Antibody Fv mutations against a DUF424 domain-containing protein

The target was a DUF424 domain-containing protein: MAALVNGTTKTLSGSDPMPELLLNERDTAKGRLVSVCDADVLGEEFERGEVSLSIDPAFYDGPTADPQAVLDSLVRCDVANLVGNRAVGLAVEQGLVREESVLEFDGTRHAQLLRM

The starting binder was an antibody Fv: VH: QVQLQESGPGLVKPSETLSLTCTVSGGPDTNITYWRGWIRQPPGKGLEWIGSIQHSSPFPYNPSLKSRVTISVDTSKNQFSLKMNSMTAADTAVYYCARLPALYPFMKPRNPDGVKDYWGQGTLVTVSS VL: QSALTQPPSVSGAPGQRVAISCTGSSANIGEYGFVHWYQQLPRTAPKLLIYGNSKRPSGVPDRFSGSQSGTSASLVITGLQPEDEADYFCQSIDVDDFTIVFGTGTKVTVL

Computed backbone of the complex, before any changes:
Amino acid sequence: MAALVNGTTKTLSGSDPMPELLLNERDTAKGRLVSVCDADVLGEEFERGEVSLSIDPAFYDGPTADPQAVLDSLVRCDVANLVGNRAVGLAVEQGLVREESVLEFDGTRHAQLLRM
Amino acid sequence: QVQLQESGPGLVKPSETLSLTCTVSGGPDTNITYWRGWIRQPPGKGLEWIGSIQHSSPFPYNPSLKSRVTISVDTSKNQFSLKMNSMTAADTAVYYCARLPALYPFMKPRNPDGVKDYWGQGTLVTVSS
Amino acid sequence: QSALTQPPSVSGAPGQRVAISCTGSSANIGEYGFVHWYQQLPRTAPKLLIYGNSKRPSGVPDRFSGSQSGTSASLVITGLQPEDEADYFCQSIDVDDFTIVFGTGTKVTVL
Repeated sequence: MAALVNGTTKTLSGSDPMPELLLNERDTAKGRLVSVCDADVLGEEFERGEVSLSIDPAFYDGPTADPQAVLDSLVRCDVANLVGNRAVGLAVEQGLVREESVLEFDGTRHAQLLRM
Repeated sequence: QVQLQESGPGLVKPSETLSLTCTVSGGPDTNITYWRGWIRQPPGKGLEWIGSIQHSSPFPYNPSLKSRVTISVDTSKNQFSLKMNSMTAADTAVYYCARLPALYPFMKPRNPDGVKDYWGQGTLVTVSS
Repeated sequence: QSALTQPPSVSGAPGQRVAISCTGSSANIGEYGFVHWYQQLPRTAPKLLIYGNSKRPSGVPDRFSGSQSGTSASLVITGLQPEDEADYFCQSIDVDDFTIVFGTGTKVTVL
């Protein structure tokens, strides 16, 4: 198969295939709220200990966006919620989120960005 | 089981800094699904969330208090602390430390029977000359 | 500032039913709002009574029940007992800024 669906991944810059990013932007009474989600975790559930993290499409679904559009949105937001190894990794690499603030679940990562 | 106890001064002068410490005892509970934080209650009034910390990560503080509040953790002593600057008479309240289940809209307990909250007994802090 | 609104007090005789409302906004109660309820007996810390709108932690009697509809939640106490005389607070998380929001509190008086 073109990508062994369980074992072979396309190499992108020497890494596993990267999912598309979903970007949801909203203006609220309290400022600009942004949600960024890896497309492959949407609707999934992840666990760590006695807690589950559910990636609700009603909250996280949005148009696909390239990494630069995501970064531009994150630097302008008041609050951001990030779910997925790519979404969180992008924010950590750019210094928008400290690695110590990342919550790790079995199979994904979650972080918040607060500018208030 | 797990117990929380506040310690710190019961009387603070106006404009001074409140410093409280919460000591966790009765065994280690390092479950990352719990938020540790501070809640206050002015006499005869309701509960007000001051702020929290999960792991060593900064998490939302009450926006109306954020500029005056710092919450920190000392894992070697199994303690977490509150500092609140520029105290006024309006800050007179019972201060509770708490360890509460993660209550994010999309972060839920897996086992309903295992859900438990932990609170200190509360300490009255009076701000007076 | 953005407290959830509760009636200041409700009362009932032993054995009766009382209901406590908790009203918020779509940001803190509604599509994504999970409402939790705490009981605070006199001179004690609050204790979790209901979480996730309607679920009871272990040890909470089934005469306590919770529900949510629209931007409001309700705590119902059936078979009211003298020991139920306490303050009751709802609590949610505001999904716009992820801050924790408590209700204004309701004193239940058993007549």

The site centred on the target's 47 to 54 stretch and nearby F59, extending to K30 and to a strand surface bearing L103, Q112 and L114. Numbering is sequential along each chain, and binder residues are marked heavy-chain or light-chain. All structures and binding outcomes here were predicted, with no experimental measurements behind them.

The first design changed heavy-chain R to Y at position 110, in CDR-H3. The arginine had lain against target E47, E50, V51 and S52, forming a salt bridge to E47 and hydrogen bonds to the G49 and E50 backbones. The mutation left the Fv a weaker predicted binder. The tyrosine could not be placed reliably, but losing the charge pair was a plausible cause.

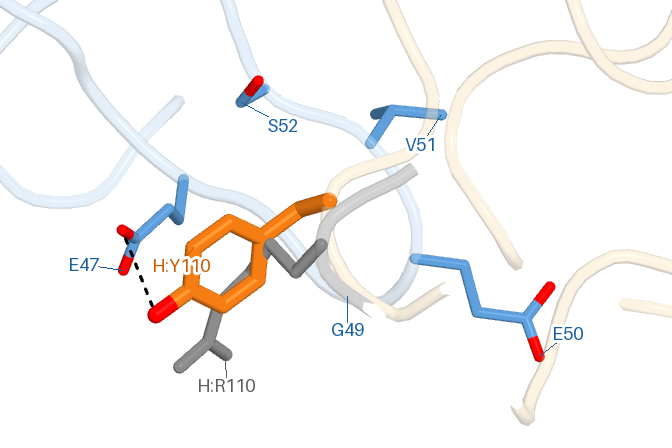
Heavy-chain R (gray) to Y (orange) at position 110, with target E47, G49, E50, V51 and S52 in blue. Dashes in these pictures mark polar contacts in a single prediction; the text counts only contacts that most of the models share.

Light-chain F to D at position 98 replaced a CDR-L3 ring that rested on target F59 and N81. This was predicted to hinder binding, and the starting design remained the running best. The aspartate's placement was uncertain, though a small charged group probably suited this partly nonpolar surface poorly.

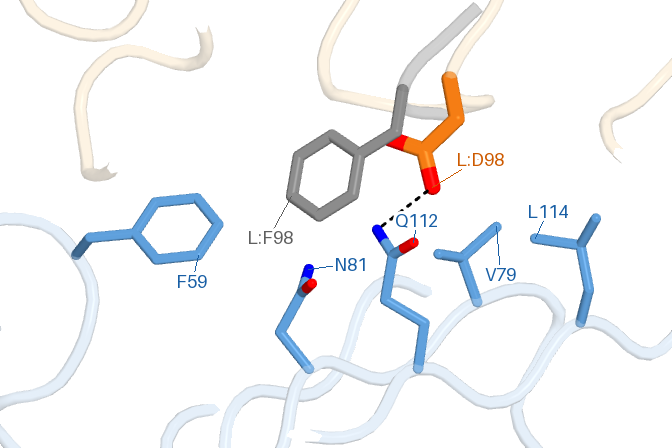
Light-chain F to D at position 98, with target F59, V79, N81, Q112 and L114.

Heavy-chain N to K at position 111 altered a CDR-H3 residue that only grazed target E50. Per the model, it probably left recognition intact, and it was not kept. The lysine also just brushed E50, so the opposite charges apparently formed no useful pair.

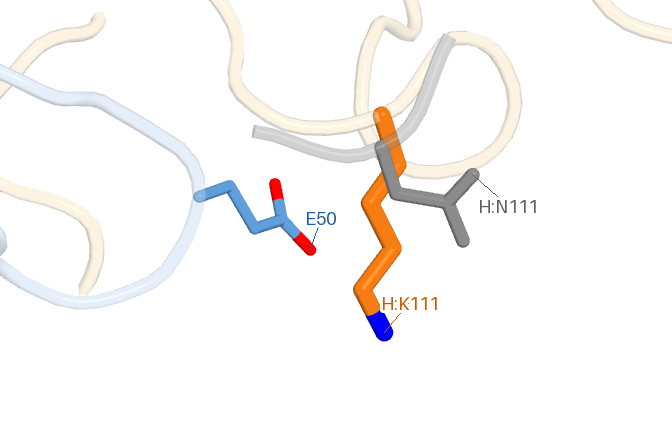
Heavy-chain N to K at position 111, beside target E50.

The next design combined heavy-chain Y to R at position 104 with G to S at position 114, both in CDR-H3. The tyrosine had skimmed target Q112, and the glycine had no lasting contact. With both mutations, the Fv was expected to grip more tightly, and it became the running best. The arginine hydrogen-bonded to Q112 and the serine settled against target E50, while heavy-chain P58 reached Q112 and heavy-chain P60 left target L114. Either mutation could have supplied the gain.

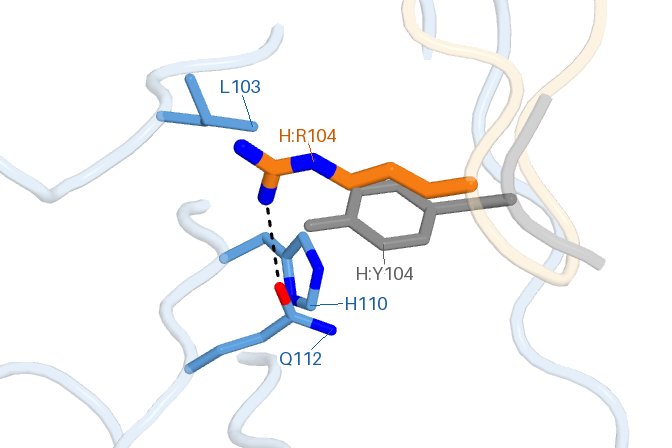
Heavy-chain Y to R at position 104, with target L103, H110 and Q112.

Heavy-chain F to G at position 106 removed a CDR-H3 ring that lay on target D56 and F59, at a residue whose backbone bonded to that of target S54. The result was a far stronger predicted binder, which was carried forward. The backbone bond survived, heavy-chain P105 met target F59 and light-chain D96 met target K30, although light-chain F98 left target N81. Shedding the side chain may have let the loop seat more comfortably along the target strand.

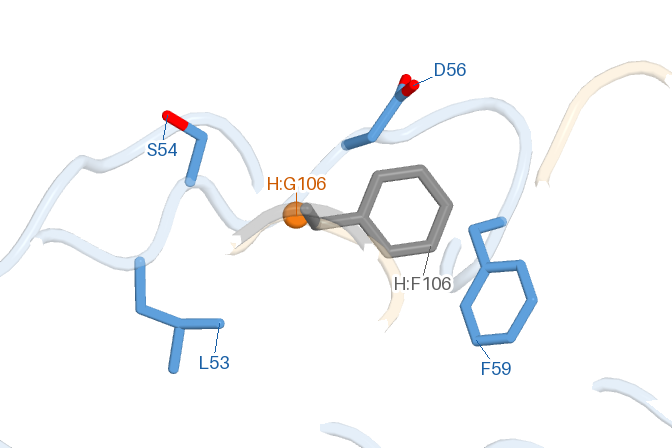
Heavy-chain F to G at position 106, with target L53, S54, D56 and F59.

Two light-chain CDR-L3 mutations came together, V to A at position 95 and F to P at position 98. The valine had lightly touched target L33 and V79, while the phenylalanine by now covered V79, Q112 and L114. The pair hindered modelled binding and was dropped. The alanine merely grazed Q112 and the proline held only L114. Heavy-chain CDR-H2 gained contacts, but heavy-chain R104 lost its hydrogen bond and light-chain D96 left target T28 and K30. Losing the ring may have contributed, though the two effects were not separated.

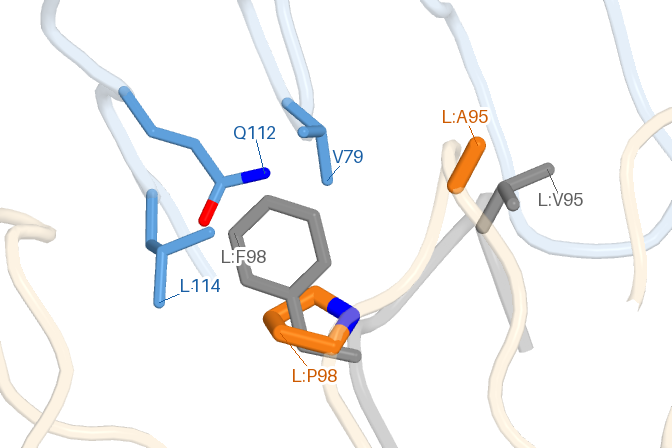
Light-chain V to A at position 95 and F to P at position 98, with target V79, Q112 and L114.

Heavy-chain G to L at position 106 added a side chain where the only contact had been the backbone bond to target S54. Per the model, this probably impaired recognition severely, so glycine stayed. The leucine kept the bond and touched target F59 and Y60, but heavy-chain P105 lost F59. Since both leucine and phenylalanine fared far worse than glycine, bulk here seemed to spoil the loop's fit despite making contacts of its own.

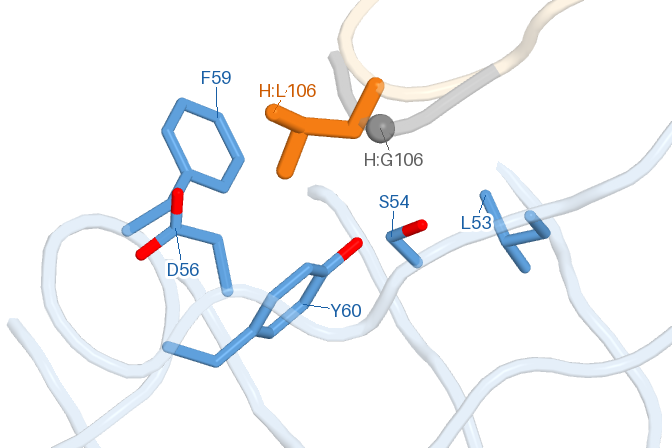
Heavy-chain G to L at position 106, with target L53, S54, D56, F59 and Y60.

Heavy-chain P to L at position 105 changed the neighbouring residue, which rested on target F59. The Fv was then expected to hold the target more loosely than the running best did. The leucine still reached F59, while heavy-chain M107 gained target L103 and heavy-chain I32 lost target V51. Proline's rigid backbone may have helped shape the loop.

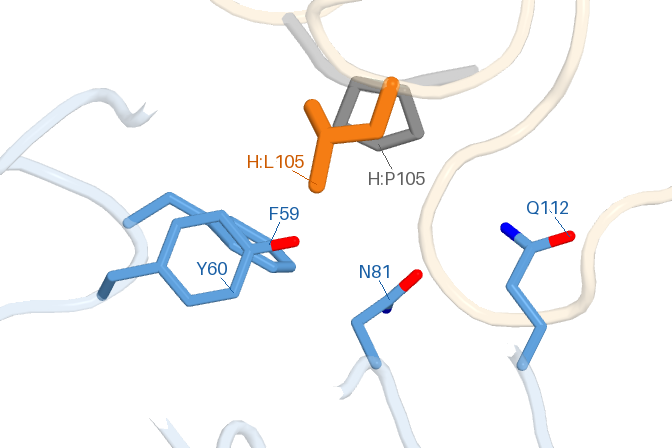
Heavy-chain P to L at position 105, with target F59, Y60, N81 and Q112.

Heavy-chain S to D at position 56 put a charge in CDR-H2, where the serine had scarcely reached target S101. It left the Fv a stronger predicted binder and the new running best. The aspartate made the same marginal contact, so the contacts did not explain the gain.

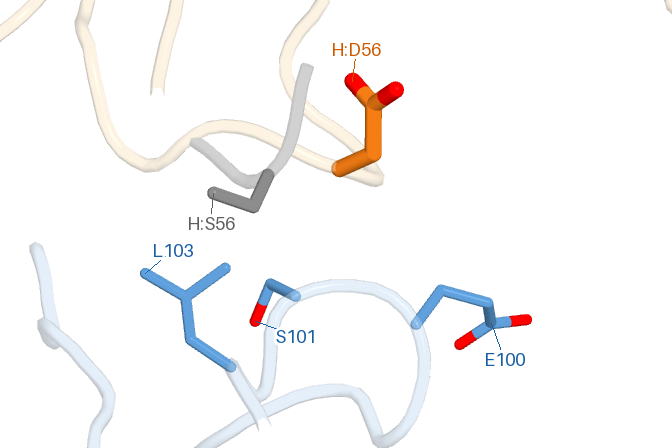
Heavy-chain S to D at position 56, with target E100, S101 and L103.

Light-chain D to A at position 96 trimmed a CDR-L3 residue lying against target T28 and K30. This was computed to hinder binding and was set aside. The alanine retained only T28, and light-chain D97 also lost its packing against K30. The aspartate probably helped hold an acidic cluster around that lysine.

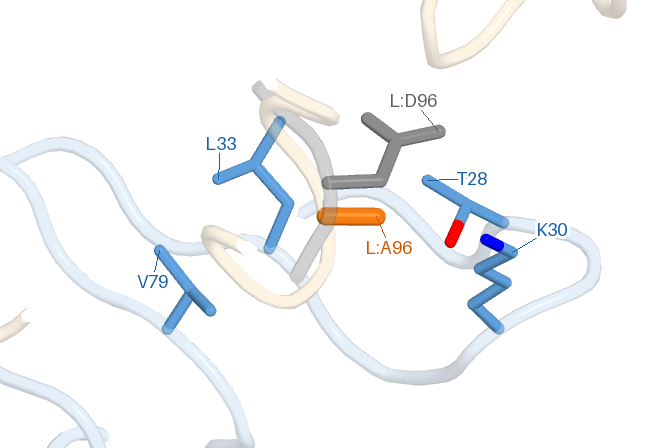
Light-chain D to A at position 96, with target T28, K30, L33 and V79.

Heavy-chain K to L at position 108 altered a CDR-H3 residue that paired backbone to backbone with target S52. The model indicated that recognition probably suffered, and lysine was retained. The leucine kept the pairing and heavy-chain M107 and S114 gained contacts, but heavy-chain R104 lost target H110 and heavy-chain P105 lost target F59. The cost may have come indirectly, through a shift of the loop.

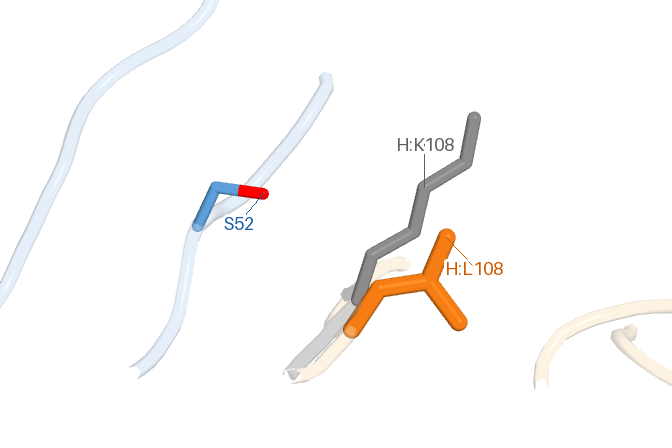
Heavy-chain K to L at position 108, beside target S52.

Heavy-chain R to K at position 104 exchanged an arginine that by now spanned target L103, H110 and Q112 and hydrogen-bonded to Q112. The predicted grip became far looser than that of the running best. The lysine kept the charge and the hydrogen bond but touched only Q112, which heavy-chain P58 no longer reached. Arginine's broad, flat guanidinium group probably provided packing that charge alone could not replace.

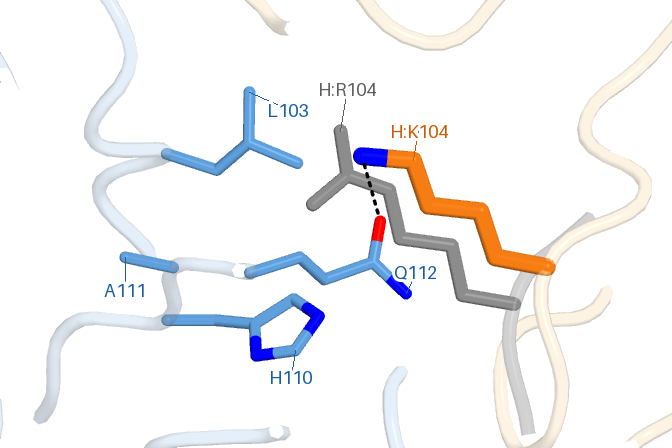
Heavy-chain R to K at position 104, with target L103, H110, A111 and Q112.

Light-chain D to T at position 97 replaced a CDR-L3 residue that formed a salt bridge with target K30. This gave a far weaker predicted binder, which was discarded. The threonine still touched K30 without the salt bridge, and light-chain F98 lost target V79. The negative charge was probably what mattered, and a new hydrogen bond from light-chain D96 to target T28 did not compensate.

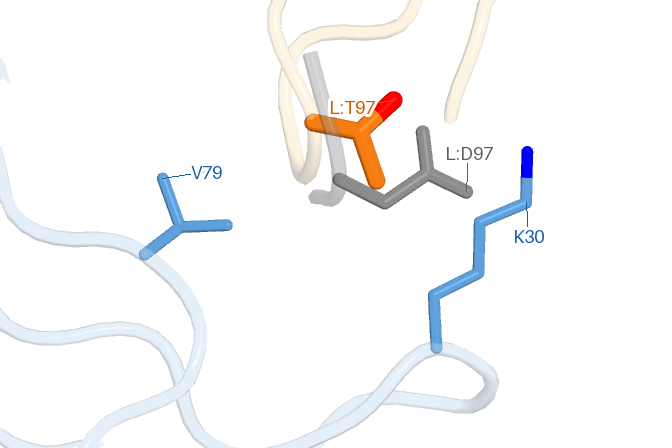
Light-chain D to T at position 97, with target K30 and V79.

Light-chain F to S at position 98 exchanged the ring covering target V79, Q112 and L114 for a small polar group. It hindered binding in the model and was not kept. The serine only skimmed V79 and Q112. Together with the aspartate and proline designs, this suggested that the position needed a large nonpolar side chain.

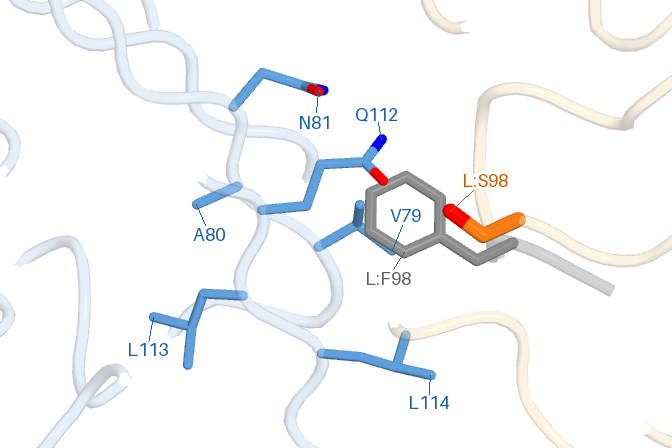
Light-chain F to S at position 98, with target V79, N81, Q112 and L114.

The best design overall carried four heavy-chain mutations: S to D at position 56, Y to R at position 104, F to G at position 106 and G to S at position 114. Its interface was modelled with confidence, and it was predicted to bind far better than the starting design.

Its sequence was: VH: QVQLQESGPGLVKPSETLSLTCTVSGGPDTNITYWRGWIRQPPGKGLEWIGSIQHDSPFPYNPSLKSRVTISVDTSKNQFSLKMNSMTAADTAVYYCARLPALRPGMKPRNPDSVKDYWGQGTLVTVSS VL: QSALTQPPSVSGAPGQRVAISCTGSSANIGEYGFVHWYQQLPRTAPKLLIYGNSKRPSGVPDRFSGSQSGTSASLVITGLQPEDEADYFCQSIDVDDFTIVFGTGTKVTVL

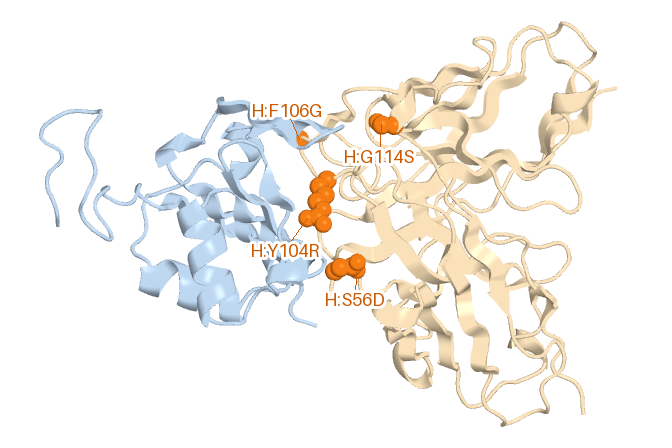
The final complex, with the target pale blue, the binder pale orange and side chains differing from the start as orange spheres.

The predictions favored a CDR-H3 that ran along target E50, S52 and S54, bonding through the backbone at heavy-chain positions 110, 108 and 106. Within that heavy-chain loop they preferred arginine at 110 to pair with target E47, lysine at 108, glycine at 106, proline at 105 against target F59, and arginine at 104 across target L103, H110 and Q112. Heavy-chain D56 helped for unclear reasons, while heavy-chain S114 was never tested alone. On the light-chain side they favored aspartates at 96 and 97 around target K30, and a large nonpolar residue at 98 over target V79 and L114. The changes to avoid were bulk at heavy-chain 106, leucine at heavy-chain 105 or 108, lysine at heavy-chain 104, loss of the charges facing target E47 and K30, and a small or polar residue at light-chain 98.